# Reshaping a minibinder for a DUF3806 domain-containing protein

The target is a bacterial DUF3806 domain-containing protein.

Target sequence: MPVVFRTPFFQPIDGEDRETNPGVYGKALARWLVEALAARGVTVHGVIPEDFGWVVMVSREPCLLWYGCGNVEGSTDTWTIFPVAEPSVLQRLFHRVDVATEAGRLEAHLRALVPGIPQVADIAWS

Starting binder: SESFAERVIRLVERYMGKTQKKRAEELIEFVRENGDDKEAVQRLFAKFARKFRRAFAFLVHQVNRIARQAQ

Backbone model:
């Protein structure tokens, strides 16, 4: 379930949109999320550029668990985070998928963390 | 005031960068031809997101957001 919110707290980092696409940001938000998750006992195993912004990789096994971070329609004021939980290829074969529980955990962390973003406003959950 | 179709085309242009140029052109053409049918466009992006979650999860979320706003 994605969340959209406004804050002036996150700013484009010079040159980051050469790793994504022109005007596509999210590195400062992703870095904040890494620290916020760590404070909740969740270890991040990578921060990776993508076409939409930045991936905060939580786990690759037994489930692929990550958050996507990006700005909305070129804005530097409006941001989104969306969680993704998928079974690994191996887990699919064994039909031992706890994806729904892990998806719920990813969402619960966002619901706890997003209201604490400095100067946050207009939080909208989809 | 941009239409739903114009906003979705701009979204594709911004986020489907240099490595997906041919697919981006195909999606833009579909949206130009079918942009009056927001649900058809949403269904297409949802289909891509089911097959290519990492590449299209963001895009489907943004298309759905734009559809809600454009009325």
């Amino acid at each position: 379930m994605p969340v959209v919110f406004r804050t002036p707290f996150f700013q484009p980092i010079d040159g980051e949109d050469r790793e994504t696409n022109p005007g596509v940001y999210g590195k400062a938000l992703a870095r904040w999320l890494v620290e916020a998750l760590a404070a909740r006992g969740v270890t991040v195993h990578g921060v990776i550029p993508e076409d939409f912004g930045w991936v905060v990789m939580v786990s690759r096994e037994p489930c692929l668990l990550w958050y996507g971070c990006g700005n909305v329609e070129g804005s530097t004021d409006t941001w989104t985070i969306f969680p993704v939980a998928e079974p690994s290829v191996l887990q699919r074969l064994f039909h031992r998928v706890d994806v729904a529980t892990e998806a719920g955990r990813l969402e619960a962390h966002l619901r706890a963390l997003v209201p604490g973003i400095p100067q946050v406003a207009d939080i909208a959950w989809s | 005031s941009e239409s739903f179709a114009e906003r979705v085309i701009r979204l594709v242009e911004r986020y489907m960068g240099k490595t997906q140029k041919k697919r981006a052109e195909e999606l833009i053409e579909f949206v130009r031809e079918n942009g009056d049918d927001k649900e058809a466009v949403q269904r297409l992006f949802a289909k891509f997101a089911r097959k290519f979650r990492r590449a299209f999860a963001f895009l489907v979320h943004q298309v759905n957001r734009i559809a809600r706003q454009a009325q």

All the structures and binding outcomes here are computed predictions, and none has been measured.

## Along helix 4

Would you expect R54Q to loosen this binder's hold on the target? Yes, the predicted hold loosens greatly. R54, on the binder's helix 4, lies against the target's E50 and W66 and forms a salt bridge with E50. Glutamine is shorter and neutral, and with it the binder has no reliable docked position. Losing the charge pair is a likely cause.

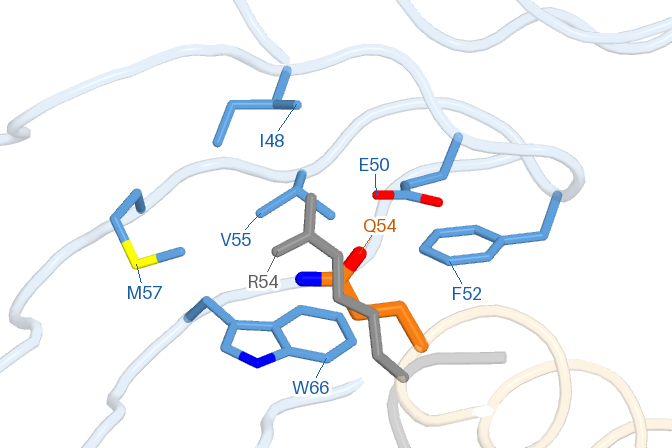
R54Q, with the old side chain in gray, the new one in orange, and target residues including E50, F52 and W66 in blue. Dashes in these pictures mark polar contacts in a single prediction; the text counts only contacts that most of the models share.

Would you expect R68H to help the binder engage the target? No, it is predicted to hinder engagement severely. R68, near the end of helix 4, only grazes the target's S126, and histidine makes no lasting contact. So small a change in contacts does not explain so large a loss.

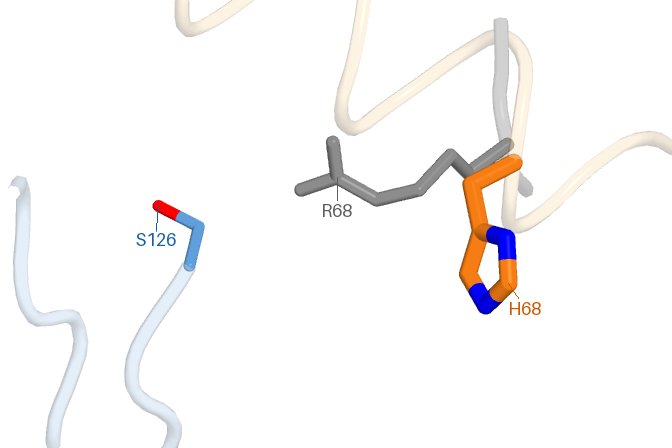
R68H beside the target's S126.

Is the A57G variant a poorer binder than the starting design? Yes, far poorer in the prediction. The binder's A57 rests its methyl group on the target's F82, while the glycine variant cannot be docked with confidence. Glycine removes that small nonpolar contact and also tends to destabilize helices, and either effect could matter.

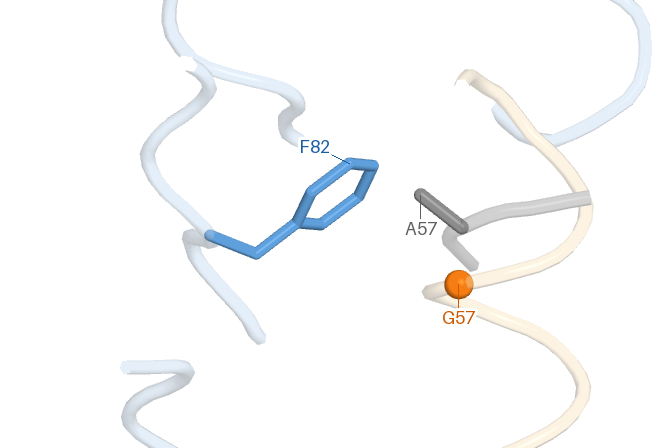
A57G next to the target's F82.

## Helix 1 and helix 4

Weaker or stronger: the binder with Y15N/F58W? Much weaker, by prediction. Y15, on helix 1, touches the target's V24 and F52 and hydrogen-bonds to its backbone at N71; asparagine keeps only the F52 contact. On helix 4, tryptophan meets the target's F52, T80 and F82 just as phenylalanine does, but the binder's R54 loses its salt bridge to the target's E50. The larger ring may shift the helix, though this pair alone cannot assign blame.

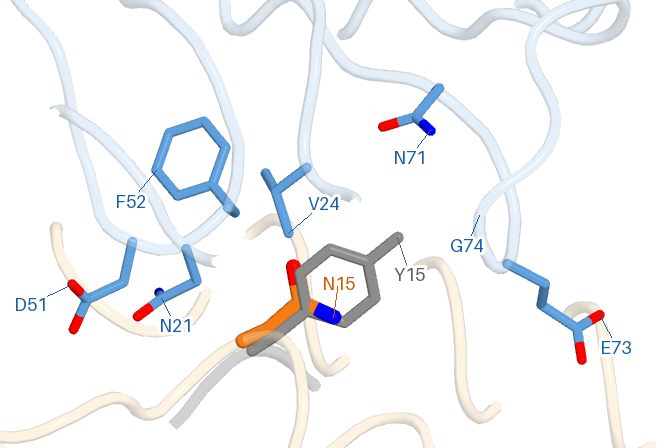
Y15N among target residues including V24, F52 and N71.

What is the call on R65L: keep, cut or indifferent? Cut, as predicted binding worsens sharply. R65, on helix 4, only brushes the target's V4 and V72. Leucine might seem a natural partner for two valines, yet no dependable complex emerges. Arginine's charge or reach may matter, but these faint contacts do not show why.

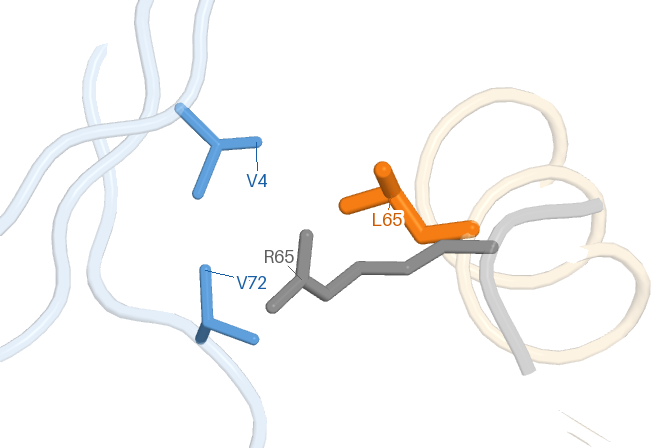
R65L near the target's V4 and V72.

Does H61L/I66N weaken or strengthen the binder's grip? It weakens the modelled grip considerably. On helix 4, H61 sits against the target's P2 and F82, and I66 against its E73. The variant gives up a ring at one position and a nonpolar side chain at the other, and its placement becomes uncertain. Either substitution could be responsible.

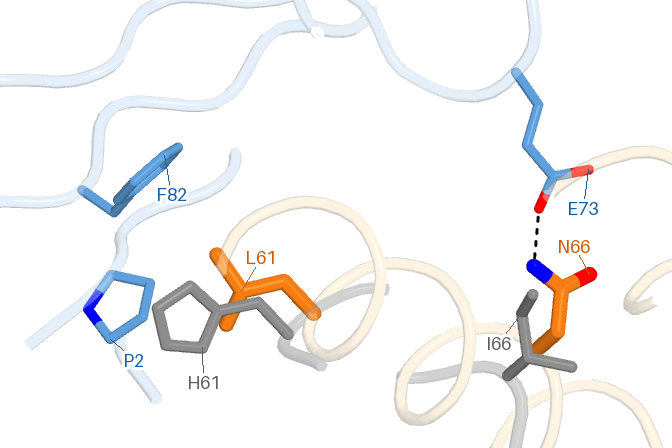
H61L/I66N with the target's P2, E73 and F82.

Would you expect R14A/I66L to loosen the hold? Yes, the computed hold is far looser. R14, on helix 1, lies along the target's V24 and E73, and the binder's I66 also meets that glutamate. Alanine removes reach and positive charge, while leucine changes the branching. The first is the bigger chemical change, but the two are not separated, and the variant has no trustworthy bound structure to inspect.

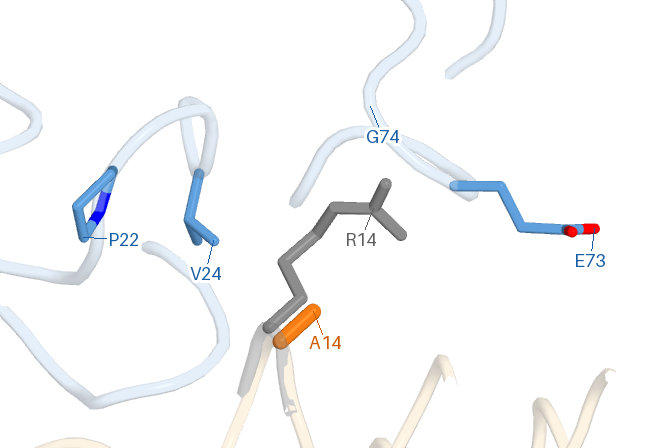
R14A with the target's P22, V24, E73 and G74.

## The loop after helix 1 and the face of helix 4

Would you expect T19K/Q62M to help the binder engage the target? Yes, it is predicted to help, and this variant replaces the starting design as the best so far. In the binder's loop, T19 hardly reaches the target's D51, whereas lysine forms a salt bridge with it. On helix 4, Q62 only skims the target's V72 and T80, whereas methionine settles against V72.

Nearby, the binder's H61 gains a hydrogen bond to the target's T80, and its R65 closes onto the target's V4. Both substitutions make chemical sense, one pairing charges and the other nonpolar surfaces, so neither can claim the gain alone.

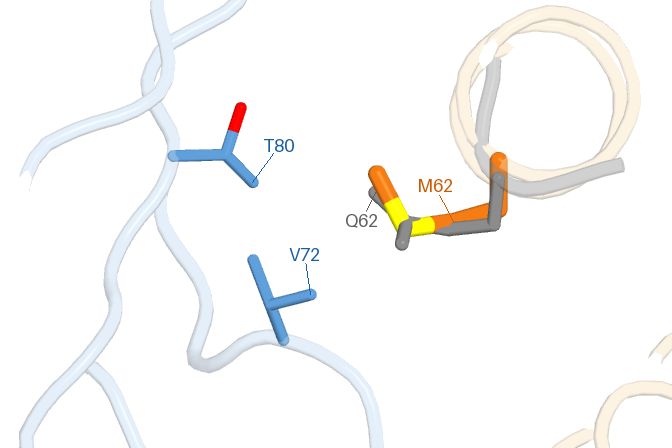
Q62M beside the target's V72 and T80.

Is the R54P variant a poorer binder than the best design so far? Yes, it is predicted to be much poorer. The salt bridge to the target's E50 disappears, leaving only glancing contacts with its E50, F52 and W66. Proline may also distort helix 4, but what it shares with the earlier glutamine is the loss of a long, positive side chain.

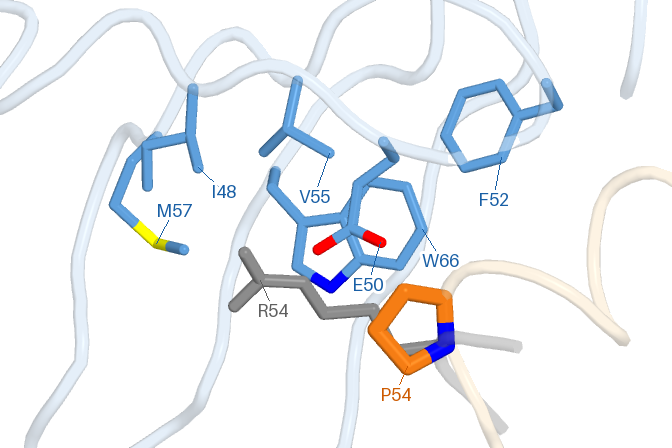
R54P among target residues including E50, F52 and W66.

Weaker or stronger: the binder with M62L? Far weaker in the model. The binder's M62 nestles against the target's V72, and with leucine the complex is no longer convincingly placed. Being nonpolar seems insufficient here; methionine's flexible, unbranched chain may fit where a forked one cannot.

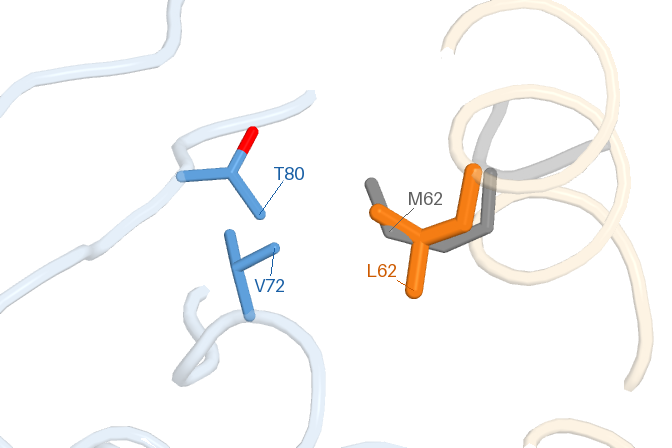
M62L beside the target's V72 and T80.

Keep, cut or indifferent: what about M16T? Keep, because predicted binding improves, and the substitution carries forward. M16, in the binder's loop, has no stable contact with the target, and threonine only lightly touches the target's N21 and D51.

The larger changes are on helix 1. Y15 gains hydrogen bonds to the target's N71 and the backbone of its E73, while the binder's R14 trades contact with the target's V24 for G74. A smaller loop residue may let the neighboring helix seat better.

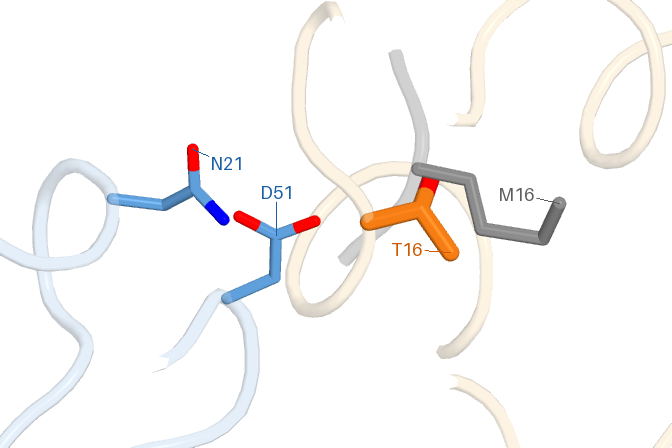
M16T near the target's N21 and D51.

Does R53M/R65M weaken or strengthen the grip? It greatly weakens the predicted grip. In the best design so far, both helix 4 arginines form salt bridges: R53 with the target's E86, and R65 with its E73. They also lean on the target's V84 and V4, respectively. Methionine offers a long chain without the charge, and the variant finds no reliable position. Losing one or both bridges is a plausible reason.

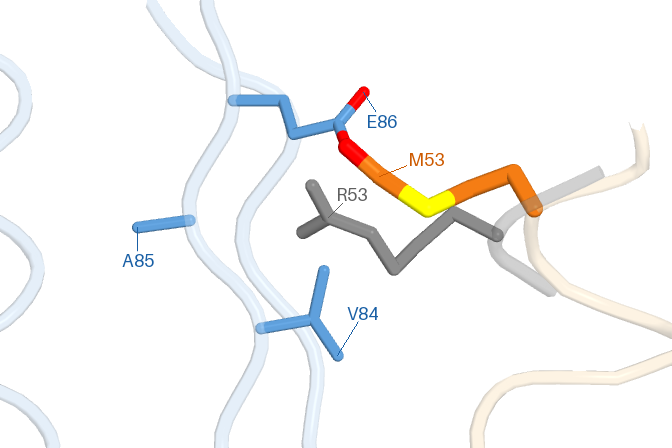
R53M with the target's V84, A85 and E86.

Would you expect A57I to loosen the hold? No, the modelled hold tightens, and A57I joins the best design so far. Isoleucine on helix 4 meets the target's F82, as alanine does, and the binder's R14 regains contact with the target's V24. Together with the glycine result, this suggests that the aromatic ring rewards a more substantial nonpolar partner.

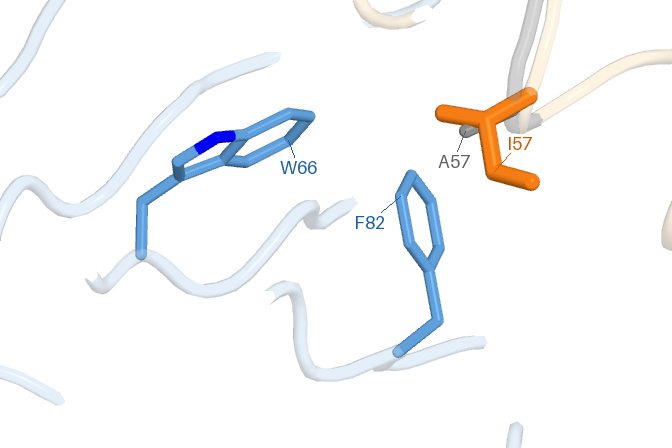
A57I with the target's W66 and F82.

## Helix 1 and its neighboring loop

Would you expect Y15N on its own to help engagement? No, predicted engagement seems unaffected, and tyrosine stays. Asparagine still touches the target's F52 but gives up its V24 and the hydrogen bonds to N71, E73 and G74. The contacts do not explain why this costs so little. The result casts suspicion on F58W in the earlier pair, although the binder has changed since then.

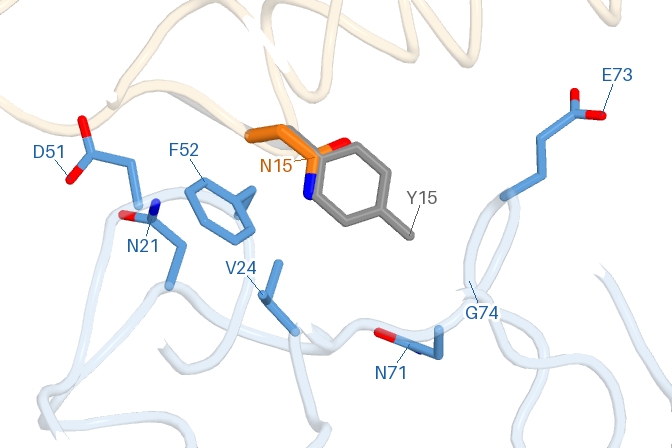
Y15N with target residues including V24, F52, N71, E73 and G74.

Is the L11E variant a poorer binder than the best design so far? Yes, it is predicted to be poorer. L11, on helix 1, rests against the target's E73. Glutamate keeps that contact but brings two negative charges together, and they probably repel. The binder also loses contacts with the target's V24 and V72 and a hydrogen bond to its N71.

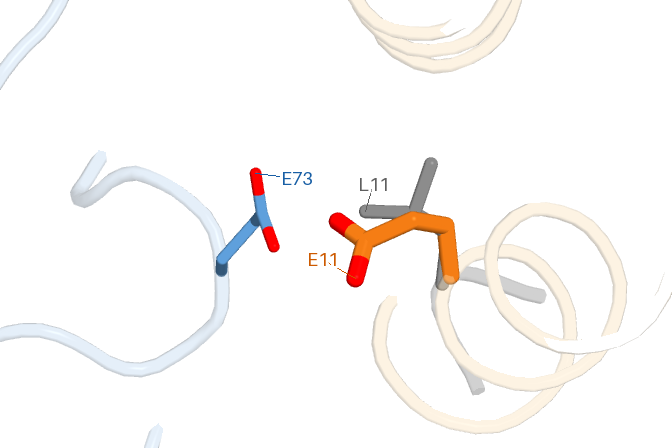
L11E next to the target's E73.

Weaker or stronger: the binder with T16Y? Much weaker, as computed. Tyrosine presses against the target's D51, which threonine only brushes, and the backbone of the binder's G17 loses its hydrogen bond to that aspartate. The binder's Y15 also loses a hydrogen bond to the target's N71, while gaining one through its backbone to the target's N21. Since threonine beats both methionine and tyrosine, bulk here probably disturbs the loop's fit.

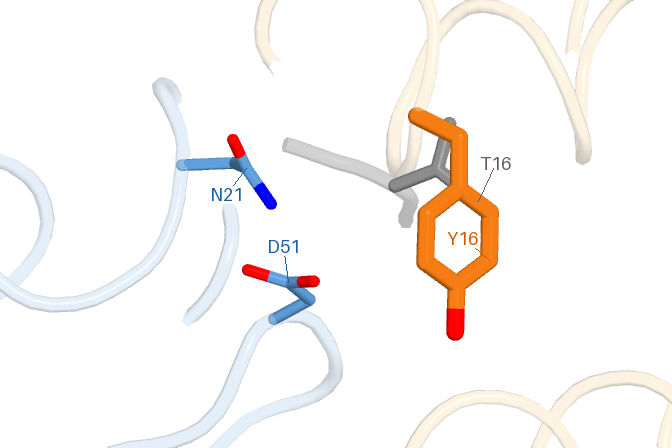
T16Y near the target's N21 and D51.

## Polar side chains on helix 4, the loop and helix 2

What is the call on R54N/R65K: keep, cut or indifferent? Cut, since expected binding falls steeply. Asparagine loses R54's salt bridge to the target's E50, and lysine, though still positive, loses R65's bridge to its E73. Both new side chains make only faint contact, and a new bridge from the binder's R10 to the target's E73 apparently cannot compensate. The result matches earlier losses at both positions without isolating either.

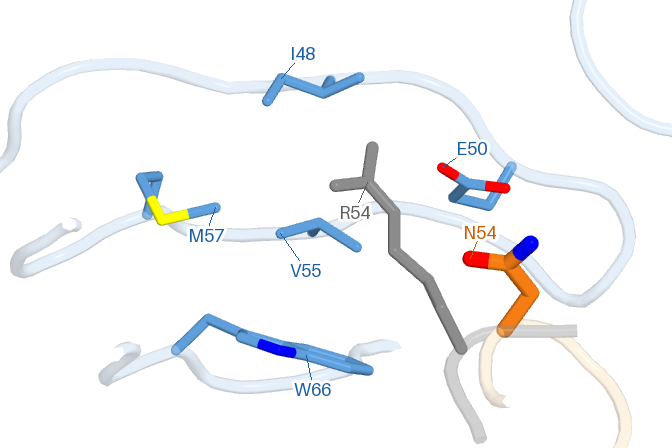
R54N among target residues including E50, V55 and W66.

Does Q20N/R53G weaken or strengthen the grip? Neither: the predicted grip is essentially unchanged, and the pair is not adopted. In the loop, asparagine turns a marginal contact with the target's D51 into a hydrogen bond. On helix 4, glycine gives up the salt bridge to the target's E86. Either that bridge is dispensable or the loop's gain offsets its loss.

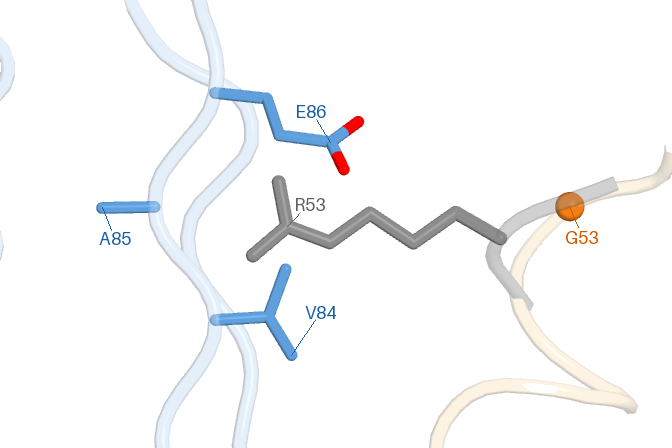
R53G with the target's V84, A85 and E86.

Would you expect E29A to loosen the hold? No, the computed hold is about the same, and glutamate stays. Neither side chain at this helix 2 position makes sustained contact with the target, which probably explains the indifference.

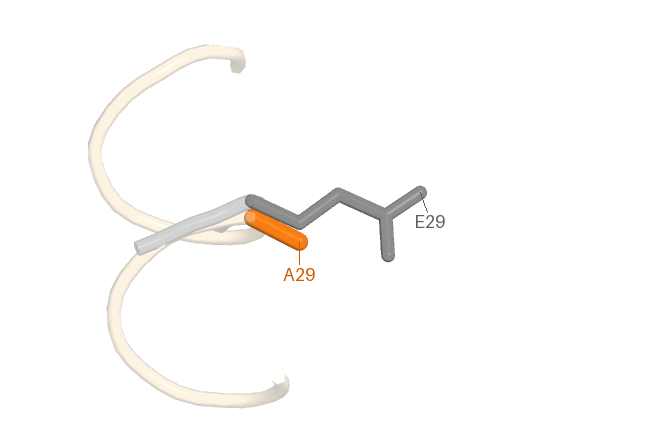
E29A, with no target residue close enough to be drawn.

## The interface as a whole

The best design overall carries M16T/T19K/A57I/Q62M. It is predicted to bind far better than the starting design, with a confidently modelled interface.

Final sequence: SESFAERVIRLVERYTGKKQKKRAEELIEFVRENGDDKEAVQRLFAKFARKFRRAFIFLVHMVNRIARQAQ

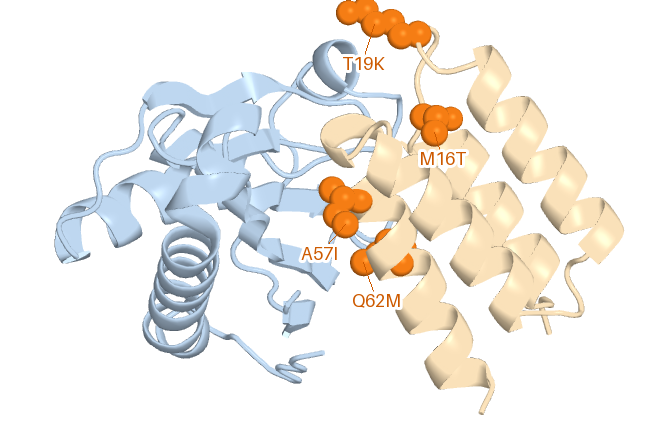
The final complex, with the target in pale blue, the binder in pale orange, and side chains that differ from the start as orange spheres.

The predictions favor a binder whose helix 4 covers the target's F52, V72 and F82 with well-fitting nonpolar side chains. That means isoleucine over alanine or glycine at binder position 57, and methionine over leucine at 62. The binder's F58, H61 and I66 also line the interface, though they are changed only in pairs, so their individual needs remain uncertain.

Around this patch, the predictions favor positive charge facing the target's acids, especially arginine at binder positions 54 and 65, opposite the target's E50 and E73. The case for the binder's R53 is weaker. So is the case for its K19, which arrives with M62 and whose salt bridge is not among the final design's main contacts.

On helix 1 and the loop, they favor leucine over glutamate at 11 and a compact threonine at 16, while Y15 is replaceable by asparagine despite its hydrogen bonds. They argue against an acid next to the target's E73, bulk at binder position 16, histidine in place of the binder's R68, and shorter or neutral replacements for its R54 and R65.